The target was the chemotaxis protein CheW from Alphaproteobacteria.

Target sequence: MNTDSEQVFNEYVTAMVGGQLFGLPIRRVQDVFLPDRLTKVPLASPEIGGLINLRGRIVTLVDLAYRLGLSRRSETSMAIGVELAGESYGLLIDSVGEVMNLDAAALERNPINLDPRLAAVSSGIYRLEEQLLLVLDVDRVLAIDTSAAAA

Starting minibinder sequence: MDQEIRYIILYFRVKMFRVLQDFEDDDDDDDEDELSKRSIERLKKIFKKYKRLLKEELIKQENEDAEEILKRFEKIGKEFFERLLKAIKKRKQ

Computed backbone of the complex, before any changes:
Amino acid sequence: MNTDSEQVFNEYVTAMVGGQLFGLPIRRVQDVFLPDRLTKVPLASPEIGGLINLRGRIVTLVDLAYRLGLSRRSETSMAIGVELAGESYGLLIDSVGEVMNLDAAALERNPINLDPRLAAVSSGIYRLEEQLLLVLDVDRVLAIDTSAAAA
Amino acid sequence: MDQEIRYIILYFRVKMFRVLQDFEDDDDDDDEDELSKRSIERLKKIFKKYKRLLKEELIKQENEDAEEILKRFEKIGKEFFERLLKAIKKRKQ
Repeated sequence: MNTDSEQVFNEYVTAMVGGQLFGLPIRRVQDVFLPDRLTKVPLASPEIGGLINLRGRIVTLVDLAYRLGLSRRSETSMAIGVELAGESYGLLIDSVGEVMNLDAAALERNPINLDPRLAAVSSGIYRLEEQLLLVLDVDRVLAIDTSAAAA
Repeated sequence: MDQEIRYIILYFRVKMFRVLQDFEDDDDDDDEDELSKRSIERLKKIFKKYKRLLKEELIKQENEDAEEILKRFEKIGKEFFERLLKAIKKRKQ
């Protein structure tokens, strides 16, 4: 058995939403795109931004800023594509950051005083030089079940 | 699609989007032509780098779909160049 250095790194697609930096585990990210030709869903929960047809697939857009109680910083939204239970979603973000490869040992638990809405979807933090990166739990973000009922 | 190939393409898309974001966020009105040229060159560099990485991985895997995957990669790259060109045109209006 080889017992070399056992550093474990986690890869994240990073994104800014409402001035907060988030990291999404790269294995959960299917795409990055610009939503266009959005179809509104009048009876949907407020965090549902609409539907789009992305290369033949129907993608449900989730307004991440609204869901987290943050203010949008960009009029033009980008989206990070994710999948849950065979359904495609696009998480609306203000901008995409770099893909970051971070030491798993540096991941910390959420601070005790983290905003409850962020804490509900954050699985931990990294302390970067100038800011905190919140690791987003995609399953918790998408736990909106039936949009009308959840409103 | 194979996980390594998917990650190469995802990194490529992220890098290309960041060039578009930087172009649109730059507020230097005095040198629009230089900004445009630098942005085009950045897209070209990223495209060349990730095309090479993709080819190397496809060869390593002996991937049976290599030709199709490369063709799709070229199409994705072309769409980013077209988007930048549209943004350059809009900015000059």

All structures and effects on binding described here came from computational prediction, not from laboratory measurement.

In the first trial, predicted affinity for the Y11V+R18N variant fell far below that of the starting design, which remained the template (the best design so far, on which each trial was built). In binder helix 1, Tyr11 had hydrogen-bonded to target Glu11 and rested against Ile26 and Val99. Binder Arg18 had formed a salt bridge with target Glu98 and a hydrogen bond to the Val96 backbone. The variant could not be placed reliably on CheW. The shorter side chains probably fell short of these partners, but their effects were not separated.

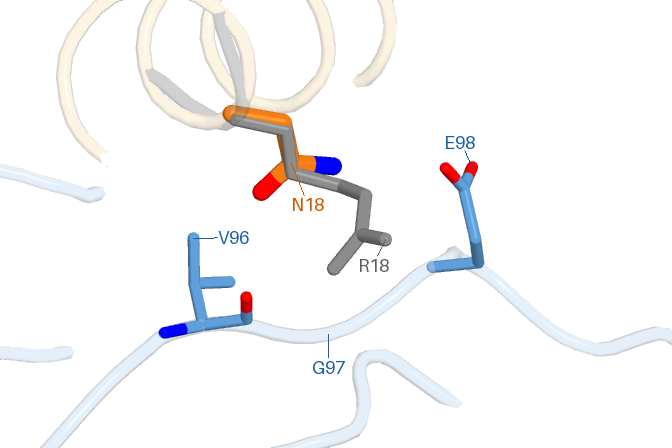
R18N overlaid on the template's pose near target Val96, Gly97 and Glu98, with the old side chain gray, the new one orange and target residues blue. Throughout, dashed lines are the polar contacts of just the one model drawn; the text follows the consensus of the predictions, so the two can differ.

Under Y7W+F17L, modelled affinity dropped steeply. In helix 1, binder Tyr7 had lain against target Ile26 and Arg27, while binder Phe17 had covered a hydrophobic target patch of Val32, Phe33, Leu34 and Met78. No dependable binding mode emerged. Tryptophan may have been too bulky, leucine too small, or both.

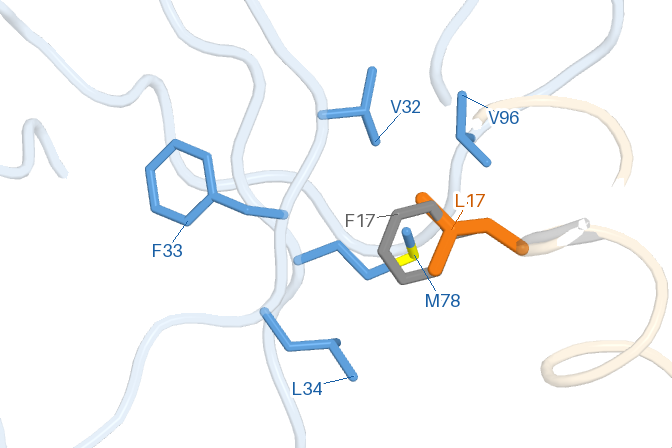
F17L overlaid on the template's pose, with target Val32, Phe33, Leu34 and Met78.

The predicted affinity conferred by E32L trailed that of the template. Neither glutamate nor leucine at this helix 2 position kept any contact with CheW. However, binder Arg18 lost its packing and salt bridge with target Glu98. That loss may have accounted for the decline, although how the substitution caused it was unclear.

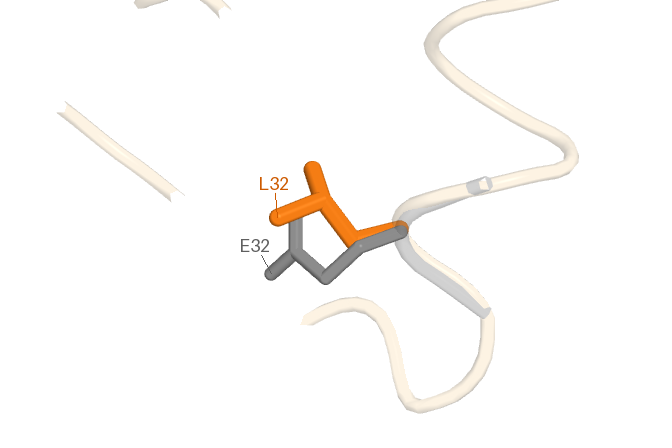
E32L with the template overlaid on the variant's pose and no target residue close enough to draw.

With E64K, the binder's engagement with the target was predicted to be roughly preserved. The position lay in a binder loop and made no lasting target contact with either charge, which probably explained the tolerance. The substitution was not carried forward.

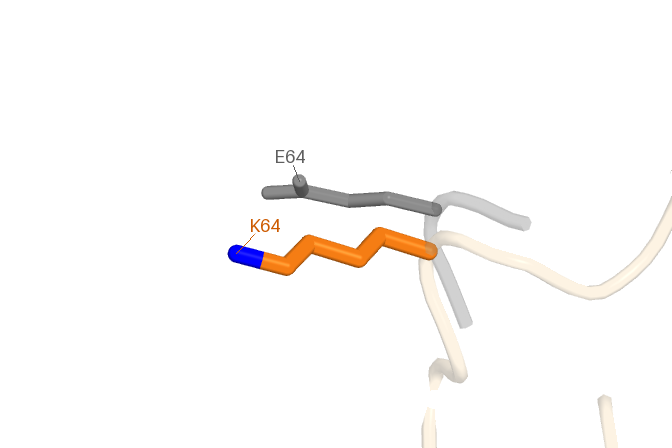
E64K, with no target residue within drawing range.

Of the template and the Y7S+F17H variant, the better predicted binder was the template by a wide margin. The variant found no convincing position on CheW. Serine removed the ring that had met target Ile26 and Arg27, and histidine offered a smaller, more polar ring to the patch around target Phe33. Either loss of nonpolar surface could have been responsible.

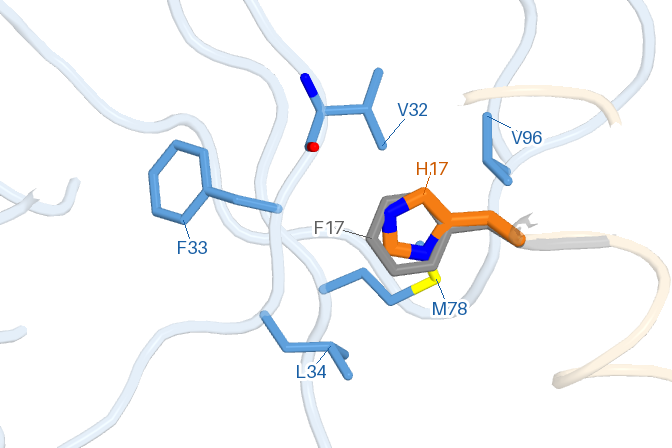
F17H overlaid on the template's pose, with target Val32, Phe33, Leu34 and Met78.

Predicted affinity for the L10K variant went down sharply. Binder Leu10, in helix 1, had nestled against target Ile26, Val29 and Asp31, whereas the variant had no reliable bound arrangement. Lysine might in principle have paired with that aspartate, but the cost of burying a charge beside two hydrophobic residues was probably greater.

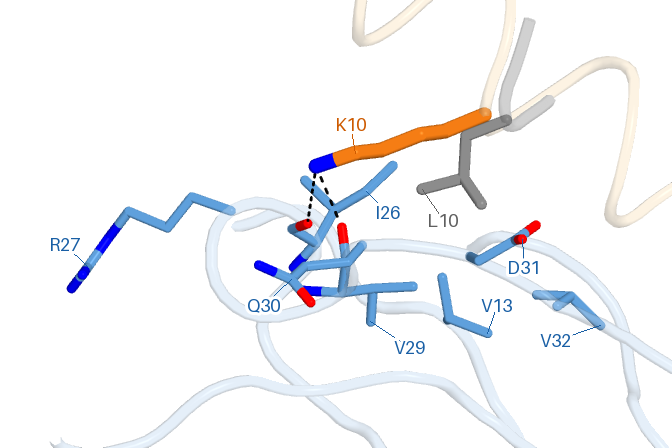
L10K among target Val13, Ile26, Val29 and Asp31.

Under L10V, computed affinity moved upward, and this variant became the template. Binder Val10 kept the contacts with target Ile26 and Val29 but no longer reached Asp31, and binder Arg6 gained packing against target Gln30. Together with the lysine result, this suggested that the site suited a compact nonpolar side chain, perhaps because it let the neighbouring helix turn settle closer.

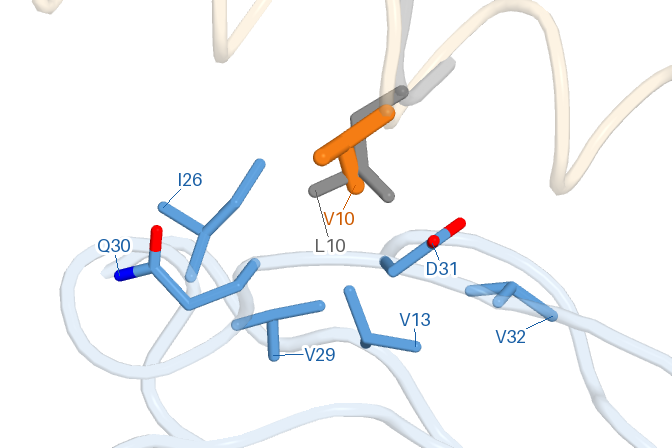
L10V among target Ile26, Val29, Gln30 and Asp31.

The affinity expected from Y7E lagged far behind that of the new template. The binder adopted a different pose, in which its Glu7 touched target Met78 instead of the tyrosine's partners, Ile26 and Arg27. In this template, the aromatic ring apparently helped to hold the binder in place.

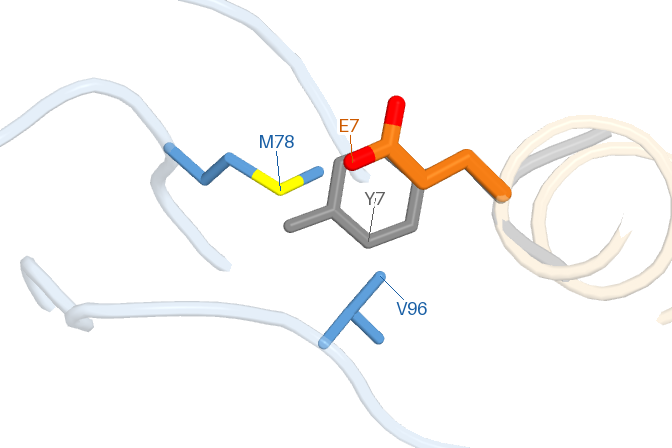
Y7E with the template overlaid on the variant's pose, near target Met78 and Val96.

When the binder took on R6D, its predicted engagement was severely impaired. Binder Arg6, in helix 1, had hydrogen-bonded to the backbone of target Val29 and leaned on Gln30. Aspartate is much shorter and cannot donate such a bond, which may explain why no trustworthy complex was obtained.

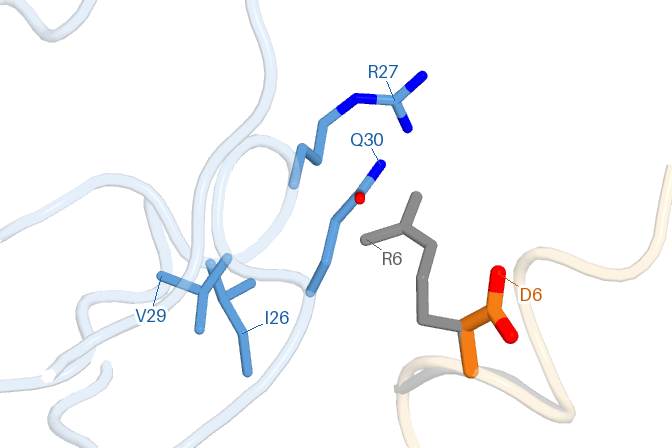
R6D beside target Ile26, Arg27, Val29 and Gln30.

Between the template and the Y7N variant, the prediction strongly favored the template. The pose changed again, with binder Asn7 against target Met78 and away from Ile26 and Arg27. Since a neutral residue behaved like glutamate, loss of the tyrosine's packing seemed a likelier cause than charge alone.

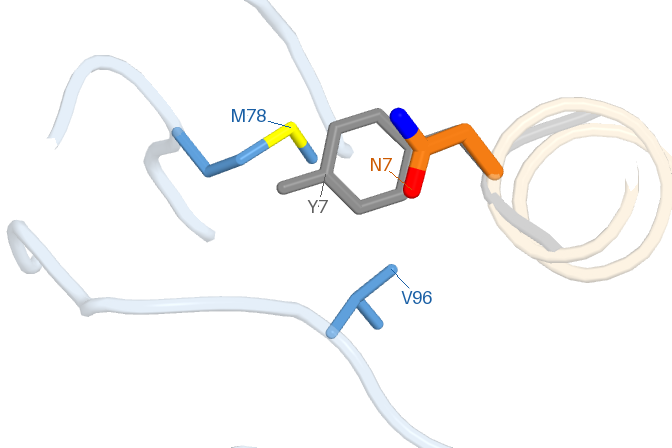
Y7N with the template overlaid on the variant's pose, near target Met78 and Val96.

Predicted affinity for the Y7W+R83K variant fell greatly. Binder Arg83 had reached from helix 3 to target Leu34, and binder Tyr7 had covered target Ile26 and Arg27. The variant's placement was too uncertain to assign new contacts. Both variants containing Trp7 had now fared badly, hinting at a poor fit for the larger ring, but each carried a second substitution.

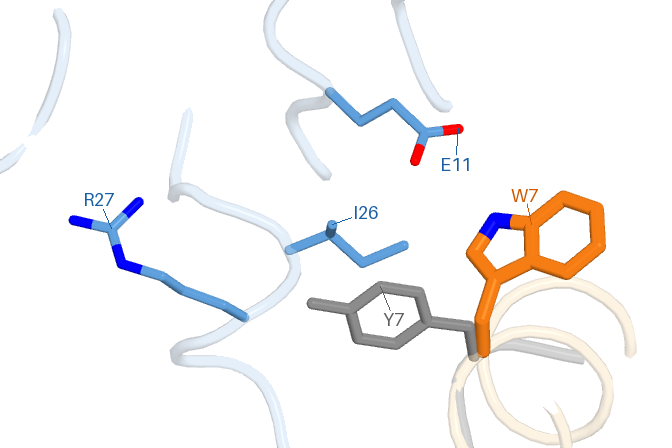
Y7W overlaid on the template's pose, with target Glu11, Ile26 and Arg27.

Under Y11K+D22A, modelled affinity rose, and both substitutions joined L10V in the template. Binder Lys11 formed a salt bridge with target Glu11 in place of the tyrosine's hydrogen bond, while still packing against target Glu11, Ile26 and Val99. Lysine's long hydrocarbon stem and charged tip plausibly suited this mixed surface. Binder position 22, also in helix 1, had no persistent target contact before or after. The salt bridge was thus the more visible explanation, but neither substitution was tested alone.

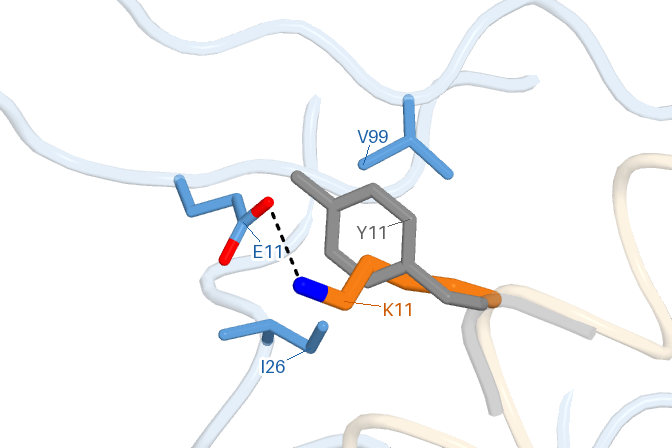
Y11K beside target Glu11, Ile26 and Val99.

The computed affinity conferred by K44D fell far short of the updated template's. This helix 2 position had no stable contact with CheW in either form. The only interface change was that binder Arg72 no longer sat near target Arg55, which should, if anything, have eased repulsion. The contacts did not explain this result.

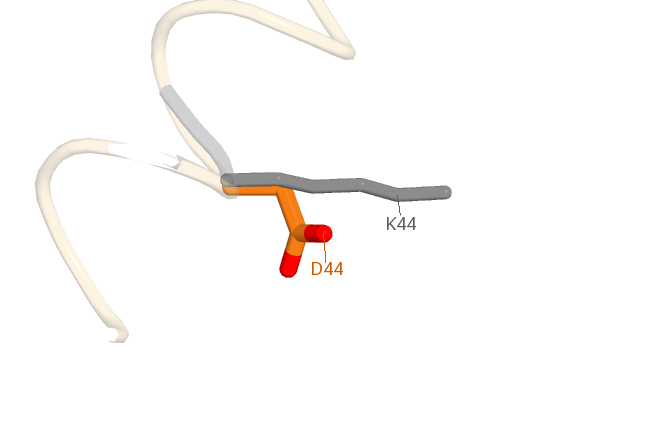
K44D, with no target residue near enough to be shown.

With Y7E+R18M, engagement was expected to stay about the same, and the template was kept. Binder Glu7 still touched target Ile26, but lost Arg27 and lay near the like-charged Glu11. Binder Met18 preserved packing on target Gly97 and Glu98 without the arginine's salt bridge or backbone hydrogen bond. Elsewhere, binder Gln3 and Val10 picked up contacts with target Arg27 and Ile26, respectively, and binder Arg6 moved its hydrogen bond from the target's Val29 backbone to Gln30. These adjustments may have offset the losses. Y7E had been far more damaging earlier, so its effect evidently depended on context, whether R18M or the template's Y11K+D22A.

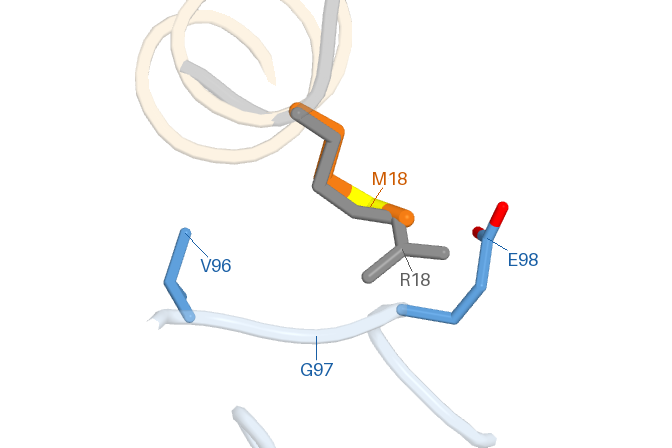
R18M beside target Val96, Gly97 and Glu98.

Of the template and the Y7E+F17M variant, the stronger predicted binder was the template. The variant docked differently: binder Glu7 met target Met78 and Val96, while binder Met17 met target Ile26 and Arg27. The two positions had roughly traded ends of the site, suggesting that their aromatic rings had helped to orient helix 1.

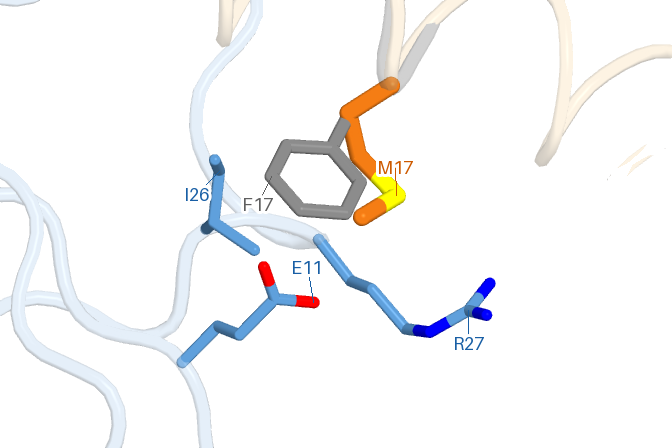
F17M with the template overlaid on the variant's pose, near target Glu11, Ile26 and Arg27.

The best design overall carried L10V+Y11K+D22A, had a confidently modelled interface and was predicted to bind better than the starting design.

Final sequence: MDQEIRYIIVKFRVKMFRVLQAFEDDDDDDDEDELSKRSIERLKKIFKKYKRLLKEELIKQENEDAEEILKRFEKIGKEFFERLLKAIKKRKQ

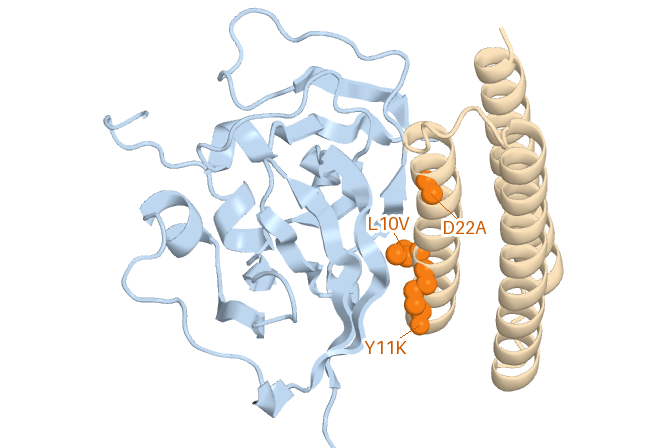
The whole final complex, with CheW pale blue, the binder pale orange and side chains that differ from the start as orange spheres.

The predictions favored an interface carried by binder helix 1, with compact nonpolar residues in the middle: Val10 against target Val29, and Val14 against target Val96 and Val99. Aromatic residues flanked them, with binder Tyr7 on target Ile26 and Arg27, and binder Phe17 on target Val32, Phe33, Leu34 and Met78. Long basic side chains supplied polar links, from binder Arg6 to the target's Val29 backbone, binder Lys11 to target Glu11, and binder Arg13 and Arg18 to target Asp31 and Glu98, respectively. Binder Gln21 added a hydrogen bond to the target's Val96 backbone. Binder positions 13, 14 and 21 were never varied, and 11, 17 and 18 changed only in paired substitutions, so their preferences were less certain.

The predictions disfavored lysine at binder position 10, aspartate at 6 and every variant lacking Phe17. Replacing Tyr7 was tolerated only as Y7E+R18M in the template containing Lys11. They also favored keeping binder Glu32 and Lys44, where substitutions lowered predicted affinity even without steady contact with CheW.